# Mutating a nanobody against a DUF370 protein

The target was a DUF370 domain-containing protein from Tissierellia.

Target sequence: MLIHIGDNISIEEKDIIVILNKKTVDESKINSAYIDYLIKNNYLVNNVDEINTYIISKTRNTKSKNKNKKKDLIKLYVSNISSNSLLKRSKGLDRREKYGQ

Starting nanobody: QVQLQESGGGLVQAGGSLRLSCAVSGSIFSDSLMGWYRQAPGKQREFVASINRAGKPNYRDSVKGRFTISRDNAKNTVYLQMNSLKPEDTAVYYCNALHYTKGGGPRFSNYWGQGTQVTVSS

In silico complex, binder last:
């Protein structure tokens, strides 16, 4: 299932590691440091006029057996769509897989 | 004072090529995620391509293989080479810089160009 995050960008739900509210990140030293680390290490891939949500994804390369290539496939996205709106779509599928099988 | 100036737009027949340039004044270019966005009349703006400080590109799926983003840090310029143009690529193309600044957490300055018209005739 594709999750649309704005500016006609879509991410496969299975590739999403976490969706973080920007305000909550700003109030957390641990999460702020992690987002800062991702930006400094060139994982950020897009921009929006107002950042409300961070989305961290990994893209799986099935041709590679090397775990270091998995680290190279991490992407940080930003979105003006609220984390609650994005999570509701993810939760529908994740909830079935995680809690209800 | 930071300014982004696009150039290279114009009218081209379908199947043709254009190269967009975006020159950045000021000292922010080397530390910025650079990008191209486009907006056709009556449509929402859409992401086209980005290139990070390390030169790694990302593309929207519909332009993959036809468009190439590149950057020249010595000239403070980002480029979009557009090949195999289609009428659907007709839009105003906007250059974008997202500049990360230090400040005890993630801090961003966001800069947009004025746009350059690309028109692809059938």
């Amino acid at each position: 299932m594709l999750i649309h995050i704005g500016d006609n960008i879509s991410i496969e739900e299975k590739d999403i590691i976490v969706i973080l509210n920007k305000k909550t990140v700003d109030e957390s030293k641990i999460n702020s440091a992690y987002i800062d680390y991702l930006i400094k290490n060139n994982y950020l891939v897009n921009n929006v006029d107002e950042i409300n949500t961070y989305i961290i994804s990994k893209t799986r390369n099935t041709k590679s057996k090397n775990k270091n290539k998995k680290k190279d496939l991490i992407k940080l996205y930003v979105s003006n769509i609220s984390s609650n709106s994005l999570l509701k779509r993810s939760k529908g599928l994740d909830r079935r897989e995680k809690y209800g099988q | 004072q930071v300014q982004l100036q696009e150039s290279g737009g114009g009218l081209v027949q379908a199947g043709g090529s254009l190269r967009l340039s975006c020159a950045v004044s000021g000292s922010i270019f080397s530390d910025s995620l650079m990008g191209w966005y486009r907006q056709a009349p009556g449509k929402q703006r859409e992401f086209v391509a980005s290139i990070n400080r390390a030169g790694k590109p990302n593309y929207r799926d519909s332009v993959k293989g036809r468009f190439t983003i590149s950057r020249d840090n010595a000239k403070n310029t980002v480029y979009l080479q557009m090949n195999s143009l289609k009428p659907e690529d007709t839009a105003v193309y906007y250059c974008n810089a997202l500049h990360y600044t230090k400040g005890g957490g993630p801090r961003f300055s966001n800069y947009w160009g004025q746009g350059t018209q690309v028109t692809v005739s059938s």

Every structure and binding outcome here comes from computation rather than experiment.

## Step 1: L98Y

L98Y made predicted binding stronger. In the binder's CDR3, Leu98 had touched only target Asn47. Tyrosine kept that contact, spread over target Leu44 and Asn46, and hydrogen-bonded to the Val48 backbone. Binder Tyr37 also engaged the side chain of target Asn47, although binder Arg45 lost its salt bridge to target Asp49. A ring with a polar tip seemed to suit this loop, and the variant became the running best.

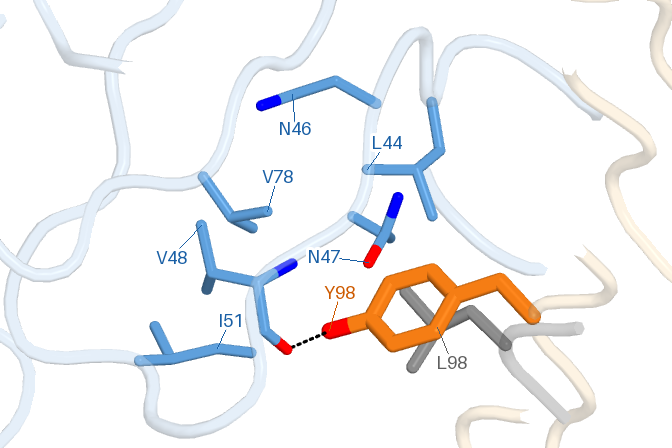
L98Y beside target Leu44, Asn46, Asn47 and Val48, with the old side chain gray, the new one orange and target residues blue. Here and below, any dashes link polar atoms that lie close in one sampled model; some don't hold up in repeat predictions, and the text doesn't count them.

## Step 2: R107W

R107W on the binder left predicted binding about level with the running best. Arg107, in CDR3, had formed a salt bridge with target Asp36 and a hydrogen bond with target Tyr54. Tryptophan found no lasting partner, so those bonds were apparently not indispensable. The mutation was not kept.

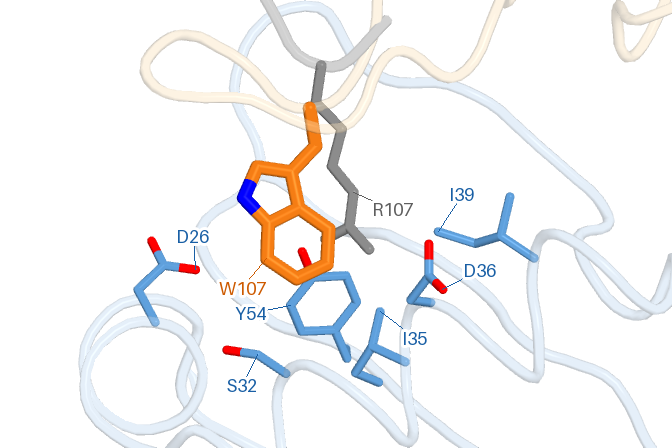
R107W near target Ile35, Asp36 and Tyr54.

## Step 3: N110K

For N110K, the prediction was a large loss of affinity. Asn110, in CDR3, had hydrogen-bonded to target Asn47 and Asp49. Lysine instead lay against Asp49 and bonded to the target backbone there and at Val48. Binder Tyr37 released the Asn47 side chain, suggesting that the longer residue disturbed a closely fitted polar network.

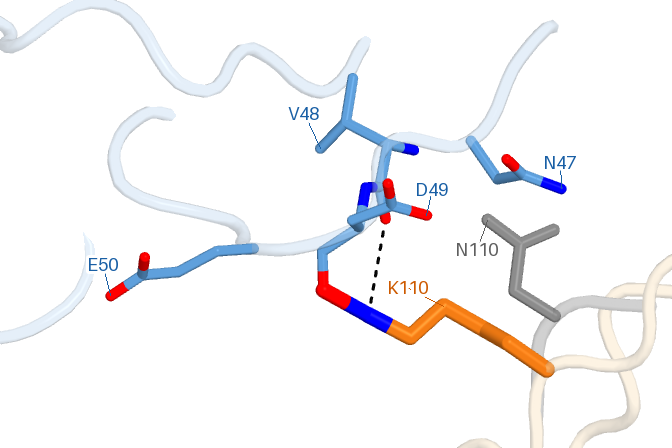
N110K beside target Asn47, Val48 and Asp49.

## Step 4: F108V

Carrying F108V, the binder was predicted to bind far worse than the running best. The CDR3 phenylalanine had rested on a hydrophobic patch of target Ile39, Leu44 and Ile51. Valine made no stable contact; though hydrophobic too, it was probably too short to reach.

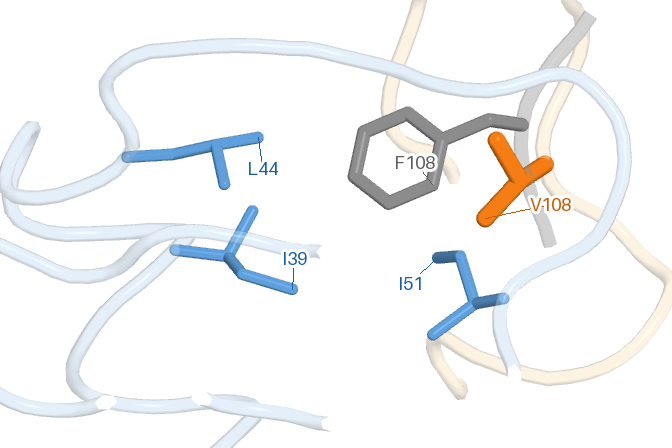
F108V with target Ile39, Leu44 and Ile51.

## Step 5: S50W

S50W made modelled binding much weaker. Ser50, in CDR2, had hydrogen-bonded to the backbone of target Val45. The tryptophan variant could not be placed reliably on the target, so its contacts are unknown, but so large a ring may not fit this close to the main chain.

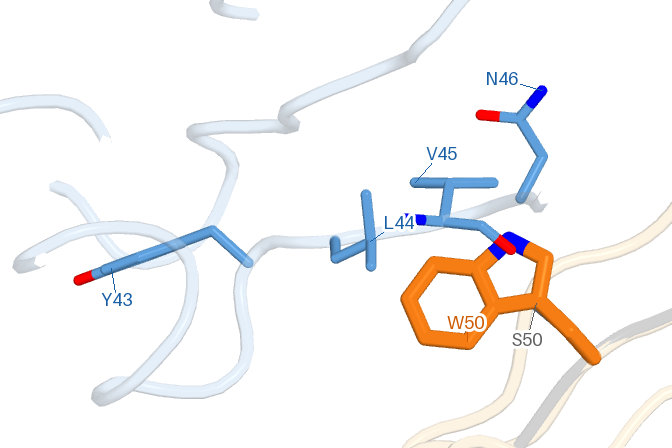
S50W, laid onto the earlier design's pose, near target Leu44, Val45 and Asn46.

## Step 6: Y98F

With Y98F on the binder, predicted binding fell below the running best. Phenylalanine still lay against target Leu44 and Asn47, but lost the Asn46 contact and the bond to the Val48 backbone. Since only a hydroxyl was removed, that group probably contributed to the gain in step 1.

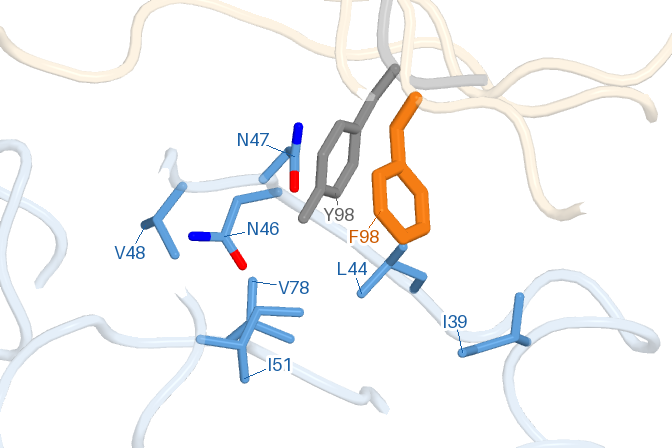
Y98F among target Leu44, Asn46, Asn47 and Val48.

## Step 7: R107P

The predicted outcome of R107P was a steep loss of affinity. Proline gave up arginine's bonds to target Asp36 and Tyr54 and held no contact of its own. Tryptophan had shed the same bonds harmlessly, so the cost may have come from proline constraining the CDR3 backbone.

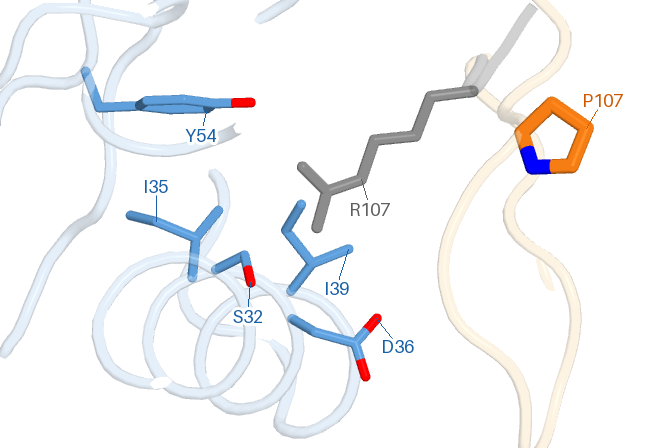
R107P near target Asp36, Ile39 and Tyr54.

## Step 8: S50G

Carrying S50G, the binder was expected to bind much worse than the running best. Glycine lost the hydrogen bond to the backbone of target Val45, and no other contact changed. Smallness alone was therefore not enough; the serine hydroxyl likely mattered, though glycine's flexibility could also have hurt.

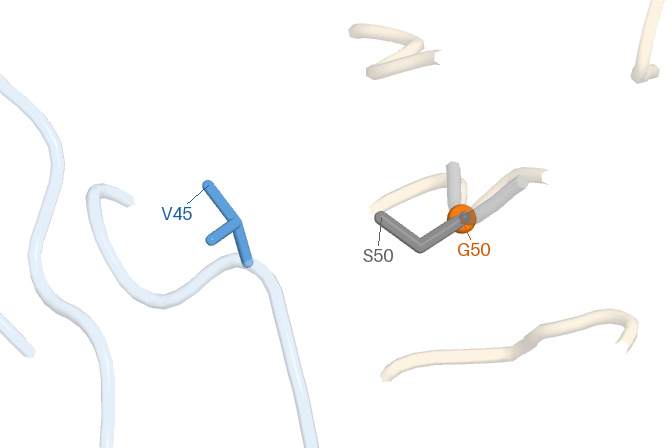
S50G opposite target Val45.

## Step 9: R107F

R107F made computed binding far weaker. Phenylalanine lost the bonds to target Asp36 and Tyr54 and formed nothing steady in their place. The same was true of tryptophan, so the contacts do not explain why the two aromatics fared so differently.

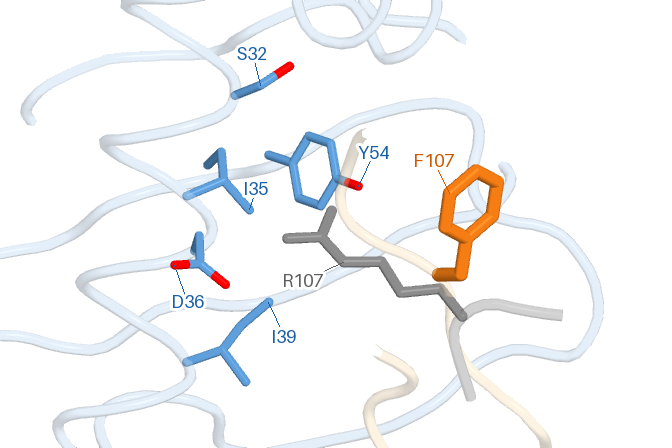
R107F near target Ile35, Asp36 and Tyr54.

## Step 10: L33Y

L33Y on the binder brought predicted binding down from the running best. Leu33, in CDR1, had sat against target Leu44, Val45 and Asn46. Tyrosine shifted its packing to Ile39, Asn42 and Leu44, bonding to their backbones and that of target Tyr43. Meanwhile binder Tyr37 lost the side chain of target Asn47, and binder Tyr98 lost target Asn46. The new hydrogen bonds apparently did not repay the lost packing.

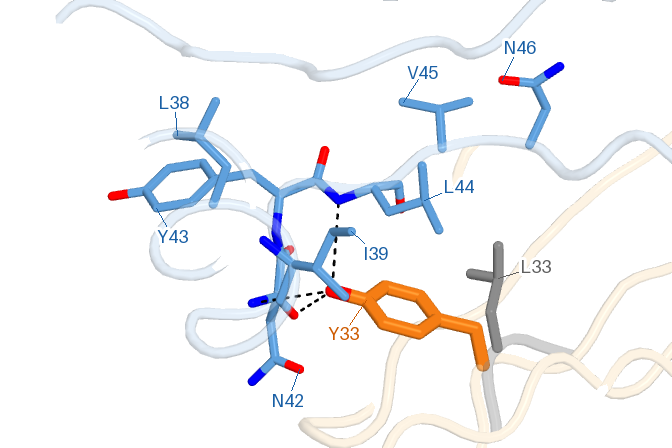
L33Y beside target Ile39 and the loop from Asn42 to Asn46.

## Step 11: N110M

For N110M, the prediction was a large drop in affinity. No trustworthy model of the complex emerged, leaving no new contacts to read. Methionine lacks the amide that had bonded to target Asn47 and Asp49, which plausibly made it a poor match for this polar site.

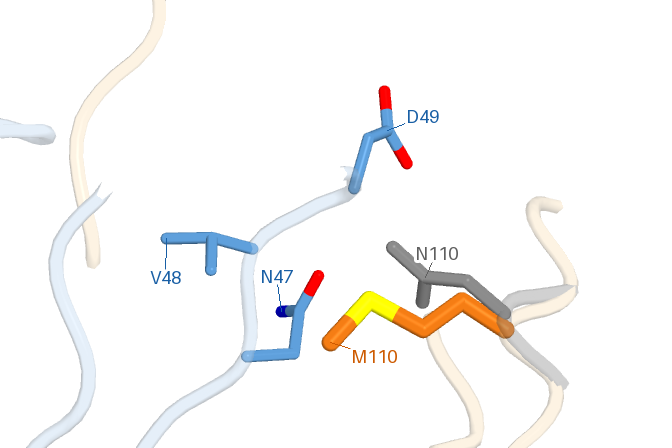
N110M, laid onto the earlier design's pose, with target Asn47, Val48 and Asp49.

## Step 12: N110T

Carrying N110T, the binder was predicted to bind worse than the running best. Threonine kept the hydrogen bond to target Asn47 but not the one to Asp49, and binder Tyr37 again lost the Asn47 side chain. The cost was smaller than with lysine or methionine, perhaps because a short polar residue preserved part of asparagine's role.

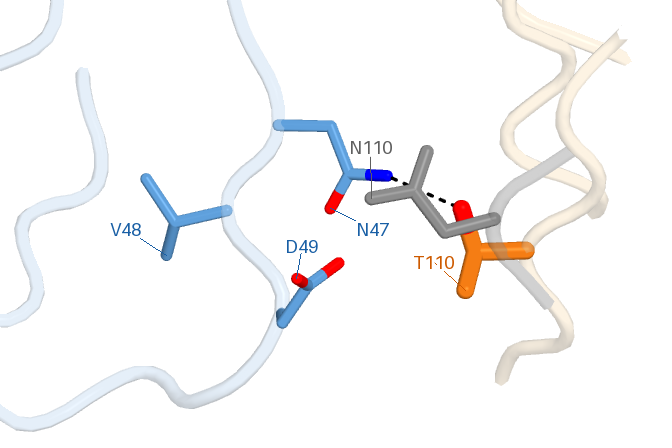
N110T beside target Asn47, Val48 and Asp49.

## Step 13: N58F

N58F made predicted binding stronger. Asn58, in CDR2, had touched target Val45 and hydrogen-bonded to target Lys75. Phenylalanine gave up the bond and packed against both residues. Lysine has a long hydrocarbon stem, which together with valine probably offered a good seat for a ring. N58F joined L98Y in the running best.

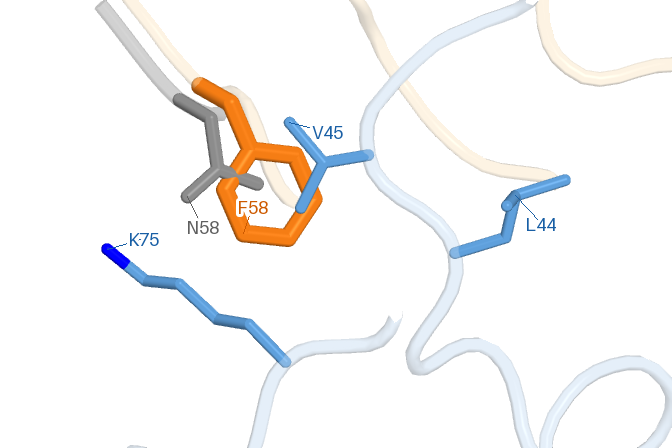
N58F with target Leu44, Val45 and Lys75.

## Step 14: L33Y

With L33Y on the updated binder, predicted binding was down against the running best. Leucine had contacted target Leu44 and Asn46; tyrosine leaned on Asn42 and Leu44 and bonded to the Ile39 and Asn42 backbones. As in step 10, binder positions 33 and 98 both let go of target Asn46, a possible common cause.

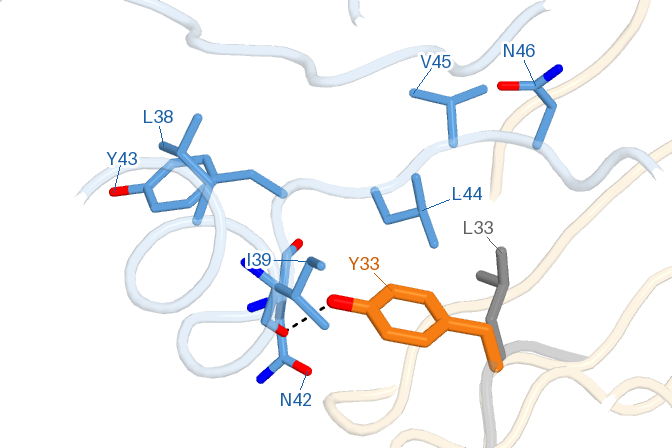
L33Y among target Ile39, Asn42, Leu44 and Asn46.

## Step 15: S50I

The computed outcome of S50I was a large loss of affinity. Isoleucine has no hydroxyl to replace serine's bond to the target Val45 backbone, and the variant's position on the target remained uncertain. Taken with glycine and tryptophan, this suggested a need for a small hydrogen-bonding side chain.

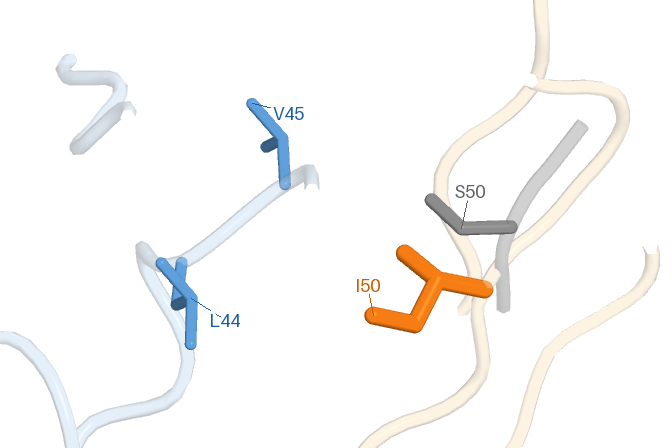
S50I, laid onto the earlier design's pose, near target Leu44 and Val45.

## Step 16: P106L

Carrying P106L, the binder was predicted to bind better than the running best. Pro106, in CDR3, had no persistent target contact in that design, whereas leucine settled against Ile35 and Asp36 on a target helix. Binder Arg107 lost the contacts it then had with target Asp26, Ser32 and Ile35. The new packing, or a less constrained loop, presumably outweighed them, and the mutation was kept.

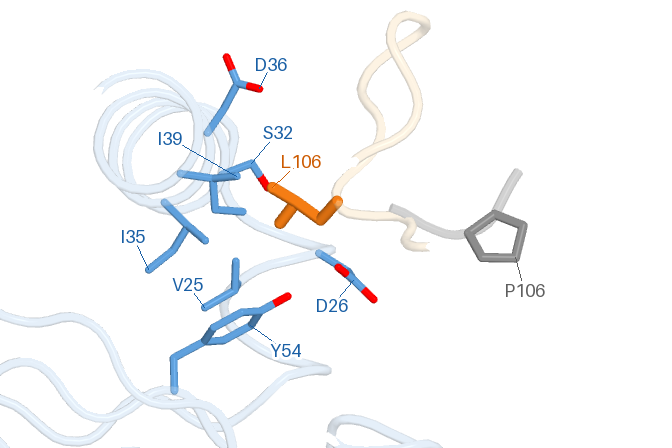
P106L, with the old binder laid onto the new pose, near target Asp26, Ser32, Ile35 and Asp36.

## The final design and what the target wants

The best design was L98Y/N58F/P106L, predicted to bind far better than the starting nanobody through a confidently modelled interface.

Final sequence: QVQLQESGGGLVQAGGSLRLSCAVSGSIFSDSLMGWYRQAPGKQREFVASINRAGKPFYRDSVKGRFTISRDNAKNTVYLQMNSLKPEDTAVYYCNAYHYTKGGGLRFSNYWGQGTQVTVSS

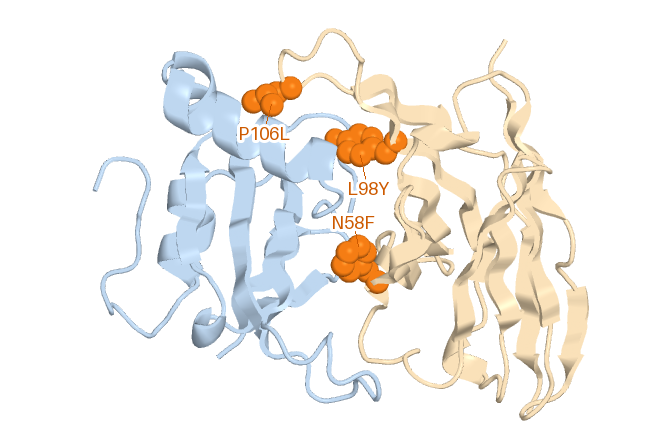
The whole final complex, with the target pale blue, the binder pale orange and the L98Y/N58F/P106L side chains as orange spheres.

The predictions favor a binder that grips the target loop from Leu44 to Asp49 with both packing and well-placed hydrogen bonds. On the binder, that means a ring with a hydroxyl at position 98, a small serine at 50, asparagine's amide at 110, and leucine rather than tyrosine at 33.

Around that core, they favor hydrophobic side chains large enough to reach the target: binder Phe108 on target Ile39, Leu44 and Ile51, binder Phe58 on target Val45 and Lys75, and binder Leu106 on target Ile35 and Asp36.

They argue against shrinking binder Phe108, replacing Ser50 or Asn110, or putting proline or phenylalanine at 107, where tryptophan was merely tolerated. Extra hydrogen bonds alone did not ensure better predicted binding, while all three retained mutations extended their own side chain's packing against the target.